User: How can a small helical binder cover a surface where greasy side chains lie among charged and polar ones, without leaving buried charges unpaired? The target is the S23 ribosomal protein from the Bacteroidota/Chlorobiota group.

Target sequence: MDKSKSFKDLIMWQKSHQYVLKVYRNTEKFPSHEQFNLTSQFRRAATSISLNIVEGYRRISKVEKLRFFNMAQTSLDETHYCIILSKDLNYISENQYCELIEAMENANKAINSYCYKLVQDIKNEKNKNKKNNDNEVSDIE

Starting minibinder: MSEFDEMIEALRNSGHGELYREWMKDTDEQIEALEEVLEDGDDDDEDDEEIAEILRQLRARRAFYEAILAN

Predicted starting complex, target first:
């Protein structure tokens, strides 16, 4: 069985994609006057989460990856406001609200776990380079 | 009154303070680690400008969470 190596193998993408699908599903019945307003804004912010993950996946540099994954979390924060507003405007039920909050939290947890590992890897690479440089200078003296 | 201030007020009144405290703690952990990376790096490290940009993003998100959590 052949597995395609792609961004689809990333747990953070999988959780974010699940969240995006729920955003689309739970905005289907928003009033038509919101089509180019809240509905559009909410869906655009949600898809930006996944798109930033895909873009970060394509980068070779861990530092560049981290920048894109942090942009994904910023987009996720915007969707949280959209959820609150949708509930306050009575566009979504309590059950829809809870579903969206849970999916958002699961996506953010997965992104944050990946970012934490990247930050640790970046630190370790910098400490390794610093130790090598110090040893090189000491050997010469 | 800006739309940003209205968003902060709505989020402040949402009842999700524990979530934002958790997210602010996670953000602080990344900030602290990356500040150590910059402190330990050489002046000519090509990653330093990108790391500084990431820190700007993280600090902006931290300020956002802090504003939501303010009384």
């Amino acid at each position: 069985m052949d597995k395609s190596k792609s961004f689809k193998d990333l747990i953070m993408w999988q959780k974010s994609h699940q969240y995006v699908l729920k955003v689309y599903r739970n905005t289907e019945k928003f009033p038509s006057h919101e089509q180019f307003n809240l509905t559009s804004q909410f869906r655009r912010a949600a898809t930006s989460i996944s798109l930033n993950i895909v873009e970060g996946y394509r980068r070779i540099s861990k530092v560049e990856k981290l920048r894109f994954f942090n942009m994904a979390q910023t987009s996720l924060d915007e969707t949280h406001y959209c959820i609150i507003l949708s509930k306050d405007l009575n566009y979504i039920s309590e059950n829809q609200y809870c579903e969206l909050i849970e999916a958002m939290e699961n996506a953010n947890k997965a992104i944050n776990s990946y970012c934490y590992k990247l930050v640790q890897d970046i630190k370790n690479e910098k400490n390794k380079n610093k130790k090598n440089n110090d040893n090189e200078v000491s050997d010469i003296e | 009154m800006s739309e940003f201030d209205e968003m902060i007020e709505a989020l402040r009144n949402s009842g999700h303070g524990e979530l934002y405290r958790e997210w602010m703690k996670d953000t602080d952990e990344q900030i602290e680690a990356l500040e150590e990376v910059l402190e330990d790096g050489d002046d000519d490290d090509e990653d330093d400008e990108e790391i500084a940009e990431i820190l700007r993003q993280l600090r902006a998100r931290r300020a956002f969470y802090e504003a939501i959590l303010a009384n």

Advisor: It has to combine nonpolar packing with well-placed polar partners along the target's helices. All structures and outcomes here are computed, not measured. Each trial makes replacements in the parent sequence, the best binder so far.

User: What happens with L34R, D45V and E50Y?

Advisor: They are predicted to diminish binding sharply. In the parent, L34 lies against target L66 and V119, while D45 and E50 form salt bridges with target K126 and R67. The variant cannot be placed reliably, but putting charge on a greasy patch while removing those acids is a plausible cause.

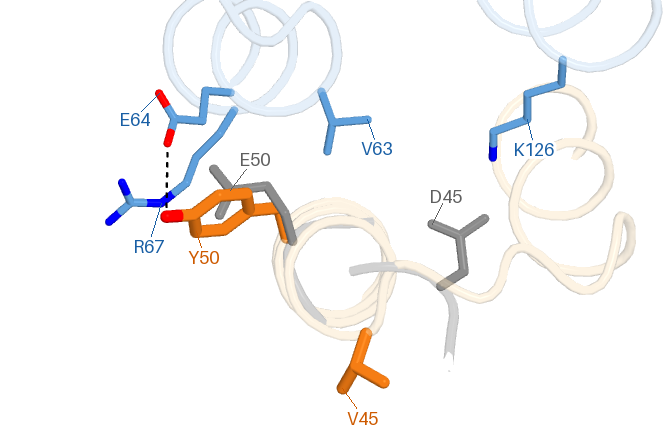
Close-up of E50Y and D45V by target V63, E64, R67 and K126, with old side chains gray, new ones orange and target residues blue. In every panel, a dashed line is a polar contact in that particular model; a bond that most other predictions lack is treated as absent in the text.

User: And L19M, M24R and A33I?

Advisor: This set is predicted to boost binding and becomes the parent sequence. On binder helix 2, M19 keeps leucine's contact with target E105 and adds M104. I33 settles against target V119 and K123, which alanine only grazed. Position 24 has no lasting target contact either way. Fuller nonpolar packing probably helps, though no replacement is isolated.

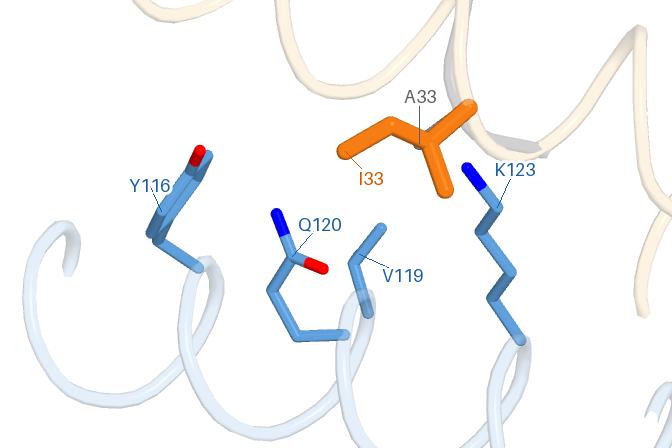
A33I beside target Y116, V119, Q120 and K123.

User: What about V37A, D40L, R61L and F64N?

Advisor: Together they are predicted to diminish binding. A37 still touches target K123 and K126, and L40 gains K126 and N127. On binder helix 3, however, L61 cannot make arginine's hydrogen bonds to target N70 and Q73 or its salt bridge with D77, and N64 loses phenylalanine's contact with D77. Those losses may outweigh the gain.

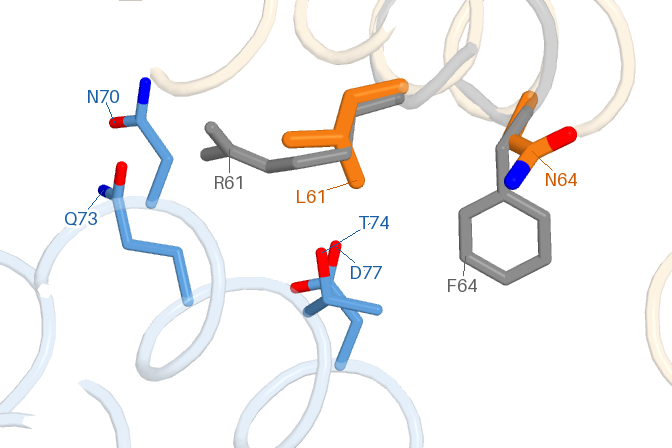
R61L and F64N with target N70, Q73, T74 and D77.

User: How do E6K, E22R, W23K and I54V fare?

Advisor: They are predicted to boost binding, so all join the parent sequence. R22 forms a salt bridge with target E105, where glutamate had no partner. K23 trades tryptophan's packing against target L76, M104 and N108 for a salt bridge with D77 and a hydrogen bond to N108. K6 skims target Y81, and V54 keeps target L66 and R67 but releases V63. Pairing the target's acids is a likely benefit.

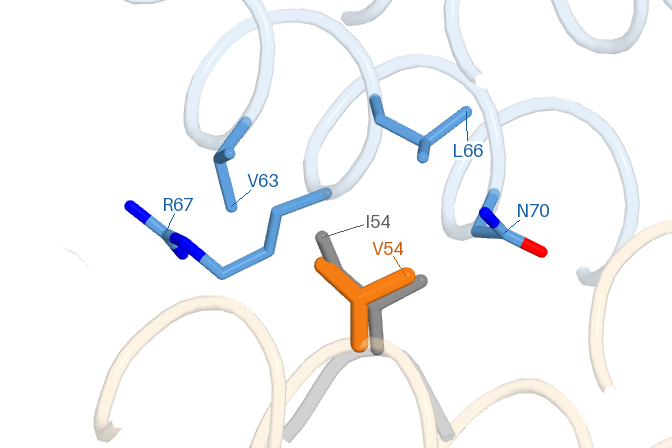
I54V near target V63, L66, R67 and N70.

User: Suppose we make K23F, E50W and R61F?

Advisor: These are predicted to diminish binding greatly, leaving no trustworthy model of the complex. Phenylalanine can reproduce neither K23's bonds to target D77 and N108 nor R61's bond to target N70. Tryptophan also adds bulk beside target V63. Lost polar pairing or crowding could be responsible.

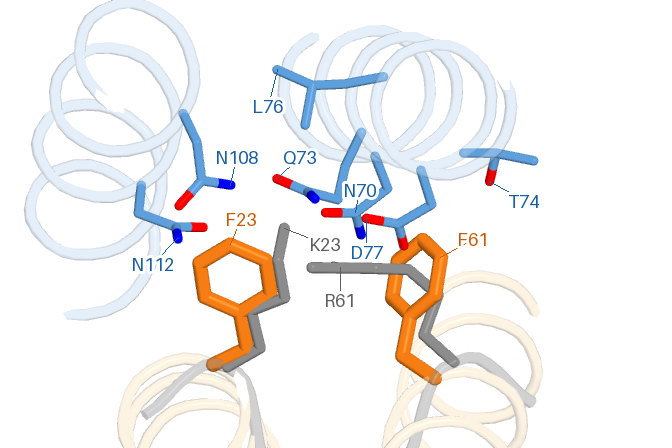
R61F and K23F among target N70, Q73, T74, L76, D77, N108 and N112.

User: What do D26K, D45E, D47E and Q57S do?

Advisor: They are predicted to leave binding about level, so the parent stays. The salt bridge with target K126 passes from binder position 45 to 47 in the same loop. K26 touches target N112 without aspartate's hydrogen bond, and S57 loses glutamine's bond to the target R67 backbone. Neither bond appears essential.

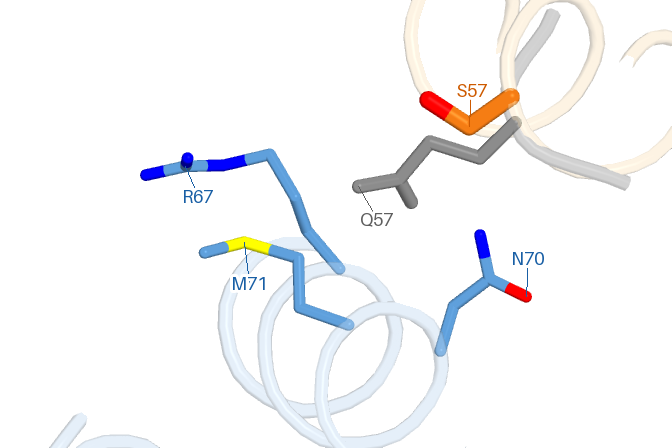
Q57S with target R67, N70 and M71.

User: And M7H, S14T, I33V and Q57N?

Advisor: This combination is predicted to diminish binding. H7 and T14 preserve contacts with target Y81 and I84, respectively. The smaller V33 loses target Y116, and N57 no longer bonds to the target R67 backbone. Reduced reach may matter, although the serine trial tolerates losing that bond.

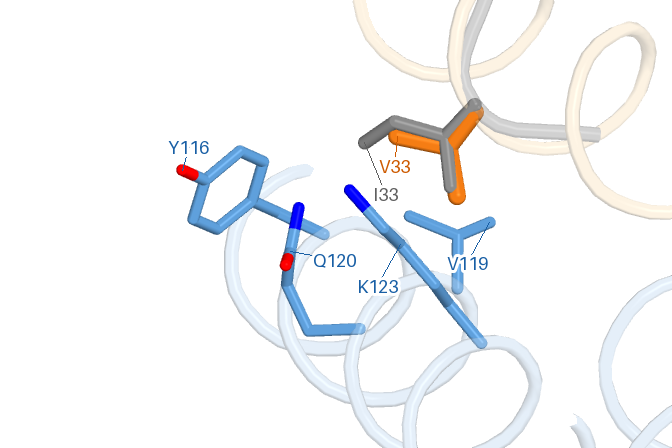
I33V beside target Y116, V119, Q120 and K123.

User: What follows from E3L, L11I and Q30N?

Advisor: Predicted binding hardly moves. L3 gains target Y81, and I11 covers target H80 and I84 as leucine does. The shorter N30 stays against target V119 but drops the hydrogen bond to N112. Small gains and losses may cancel.

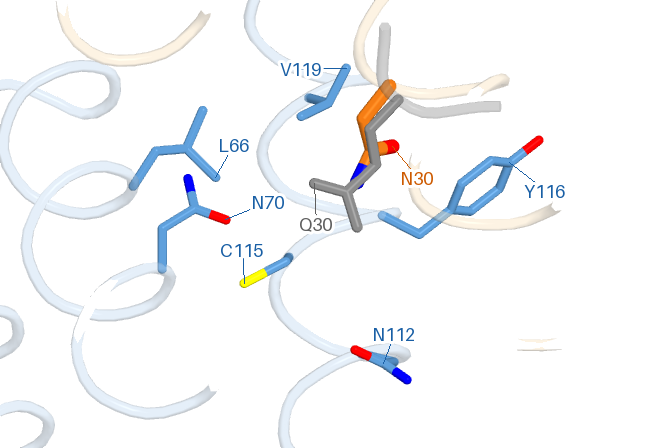
Q30N amid target L66, N70, N112, C115, Y116 and V119.

User: How about Y20V, Q30A and D47E?

Advisor: Binding is predicted to stay much the same. V20 gives up tyrosine's packing and hydrogen bond with target H80, and A30 loses the bond to target N112. Meanwhile, binder H16 bonds to target H80, and the longer E47 pairs with target K126, perhaps compensating.

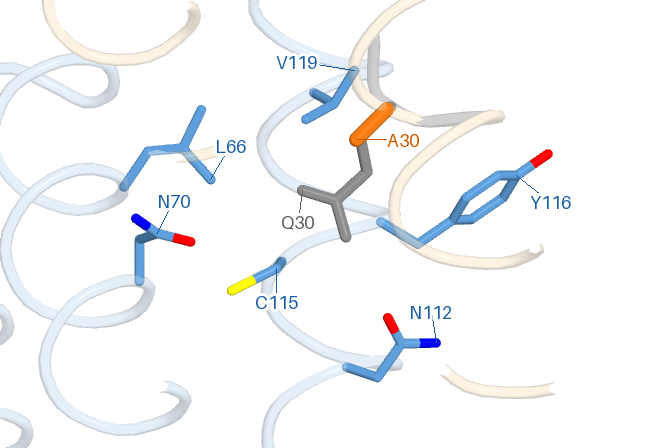
Q30A amid target L66, N70, N112, C115, Y116 and V119.

User: What if the set is M7L, R22H, D47E and Q57D?

Advisor: That is predicted to diminish binding. L7 retains target Y81, and E47 again pairs with target K126. But H22, shorter and mostly uncharged, loses the salt bridge with target E105, while D57 only brushes target R67. Either loss could contribute.

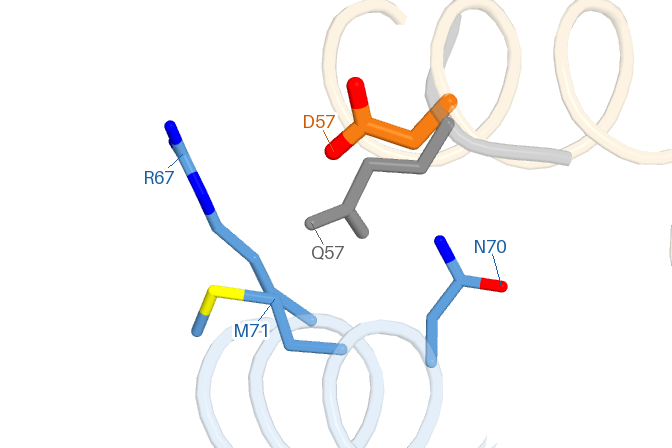
Q57D with target R67, N70 and M71.

User: And L11V, K23L, D40E and Q57E?

Advisor: These are predicted to diminish binding too. V11 exchanges target H80 for Y81, E40 stays peripheral, and E57 swaps its bond to the target R67 backbone for a salt bridge with that residue. L23 loses lysine's bonds to target D77 and N108, and target N112 loses its bonds to binder D26 and Q30. The new charge pair apparently cannot offset this.

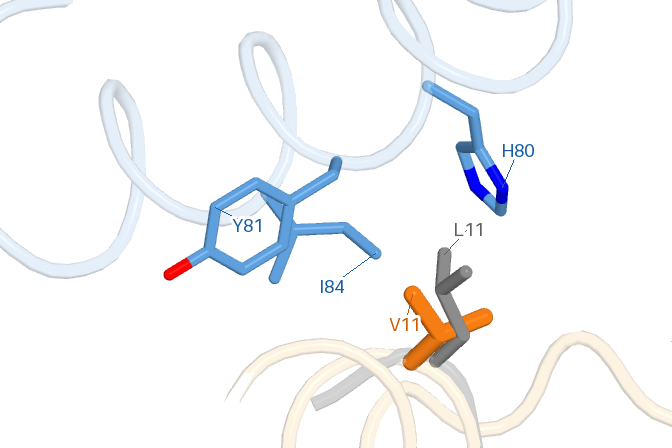
L11V against target H80, Y81 and I84.

User: What comes of K6L, L11M and E50D?

Advisor: No real change in binding is predicted. L6 loses a faint touch on target Y81, while flexible M11 adds Y81 to its contacts with H80 and I84. D50, like glutamate, rests against target V63 near the like-charged E64, so the chemistry changes little.

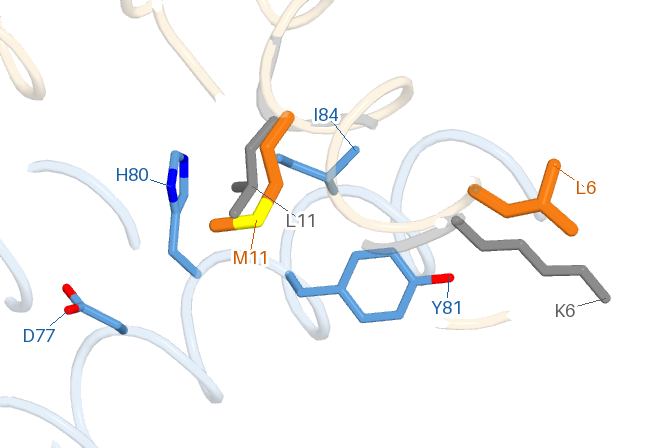
L11M and K6L with target D77, H80, Y81 and I84.

User: What about M7F, L34S and F64Y?

Advisor: They are predicted to diminish binding substantially. F7 still meets target Y81, and Y64 target D77. Small, polar S34 nearly loses leucine's contact with target V119, and binder Q57 loses its bond to the target R67 backbone. Uncovering a nonpolar patch is one explanation, but the aromatic replacements may share responsibility.

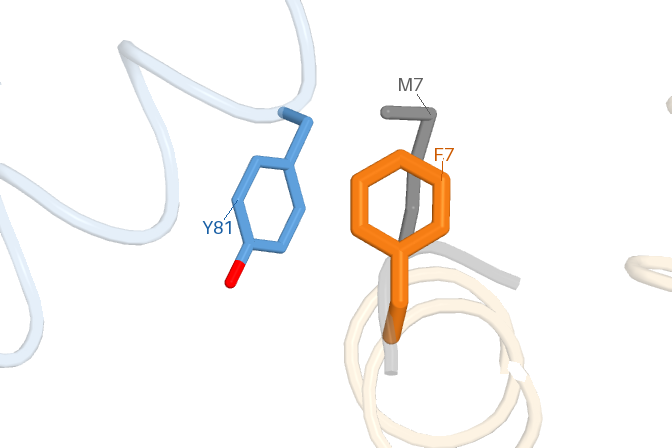
M7F next to target Y81.

User: And M7A, H16F, L34Y and V54L?

Advisor: The group is predicted to diminish binding. A7 and L54 keep their partners, but F16 cannot make histidine's hydrogen bond to target Y97. Y34 shifts from target V119 to V63, L66 and I122, while binder S14 and M19 lose contacts. The larger side chains may disturb how the helices sit.

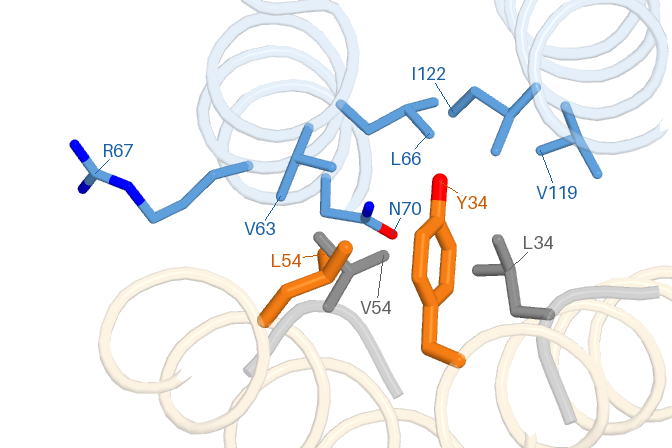
V54L and L34Y with target V63, L66, R67, N70, V119 and I122.

User: How do D40E, E53L and L58I compare?

Advisor: Predicted binding is essentially unchanged. Positions 40 and 53 remain at the fringe, near target K130 and R67. The branched I58 has less contact with target N70 than leucine, but binder R61 gains packing there, possibly making up the difference.

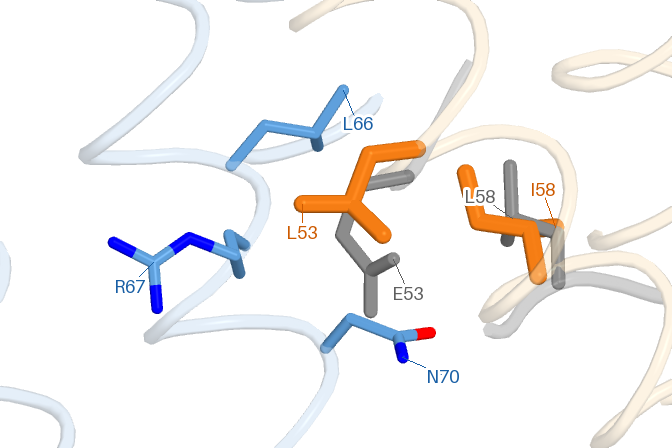
L58I and E53L by target L66, R67 and N70.

User: What happens with A10V, E29L, E50D and E53V?

Advisor: They are predicted to hold binding roughly steady. V10 adds target I84 to alanine's Y81 contact, but binder L11 loses I84. D50 keeps target V63 and sits clear of E64. Positions 29 and 53 only graze target Y116 and R67, which may explain their tolerance.

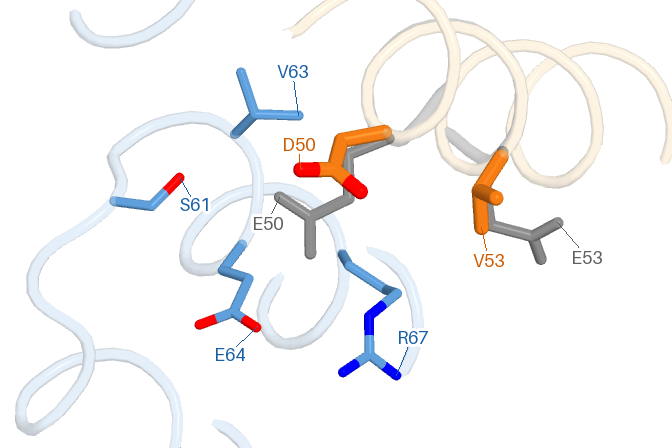
E50D and E53V near target S61, V63, E64 and R67.

User: And K6R, I33L and Y65K?

Advisor: This trio is predicted to diminish binding markedly. R6 remains marginal at target Y81, and L33 keeps target Y116 and V119 but loses K123. K65 replaces tyrosine's packing and hydrogen bond at target D77 with a salt bridge. Side-chain shape may count for more here than another charge pair, though the contacts do not explain so large a drop.

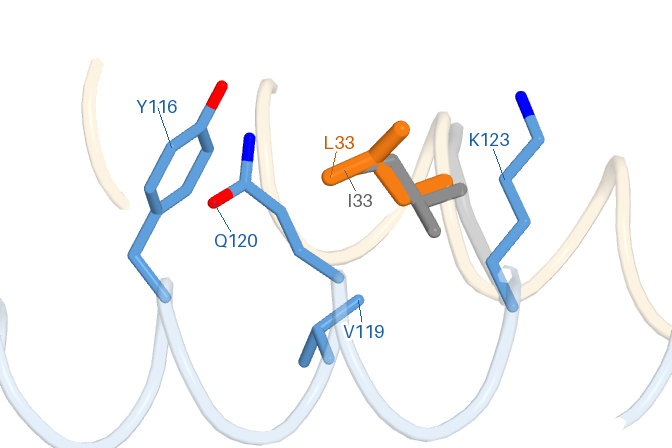
I33L beside target Y116, V119, Q120 and K123.

User: What do A10V, L11N and M19H give?

Advisor: Binding is predicted to remain comparable. V10 adds target I84, and N11 moves from target H80 to Y81 while keeping I84. H19 loses methionine's contact with target M104 but hydrogen-bonds to E105, so these positions seem to accept polar side chains.

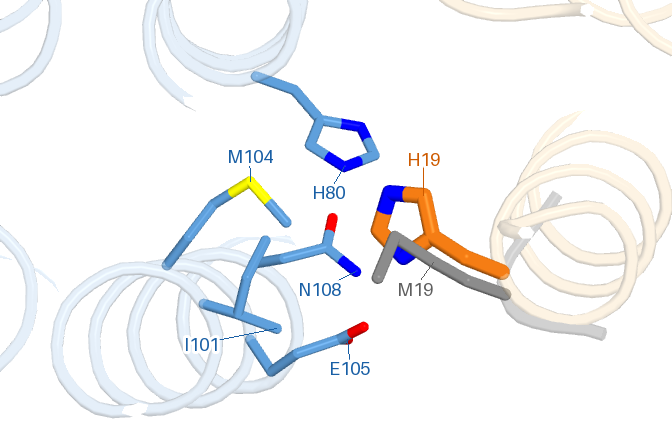
M19H with target H80, I101, M104, E105 and N108.

User: Which design comes out best?

Advisor: The parent carrying E6K, L19M, E22R, W23K, M24R, A33I and I54V. It has a confidently modelled interface and is predicted to bind better than the start.

Final sequence: MSEFDKMIEALRNSGHGEMYRRKRKDTDEQIEILEEVLEDGDDDDEDDEEIAEVLRQLRARRAFYEAILAN

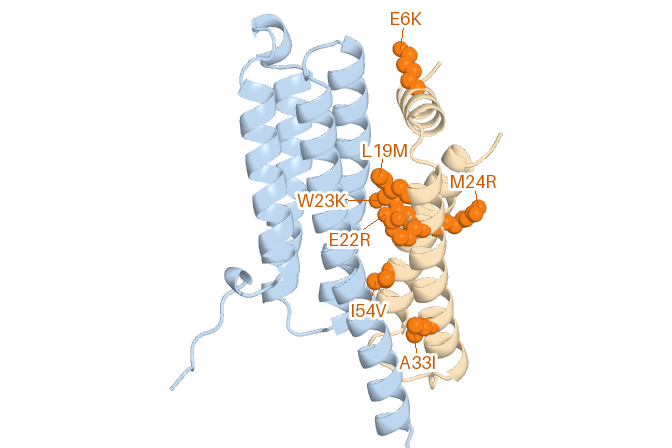
The whole final complex, with the target pale blue, the binder pale orange and side chains that differ from the start as orange spheres.

User: So what does this target want from a binder?

Advisor: The predictions favor nonpolar packing around target V119, supplied by binder I33 and L34, and long positive side chains at binder 22 and 23 to pair with target E105 and D77. They also favor binder R61 bonding to target N70, F64 and Y65 against target D77, M7 against target Y81, and H16 bonding to target Y97.

Binder positions 10, 11, 19, 30 and 53 look more forgiving, and the loop acid facing target K126 can sit at binder 45 or 47. The predictions disfavor nonpolar replacements at binder 23 or 61, lysine at 65, and charged, tiny or aromatic side chains at 34. Because replacements come in groups, each preference remains an inference.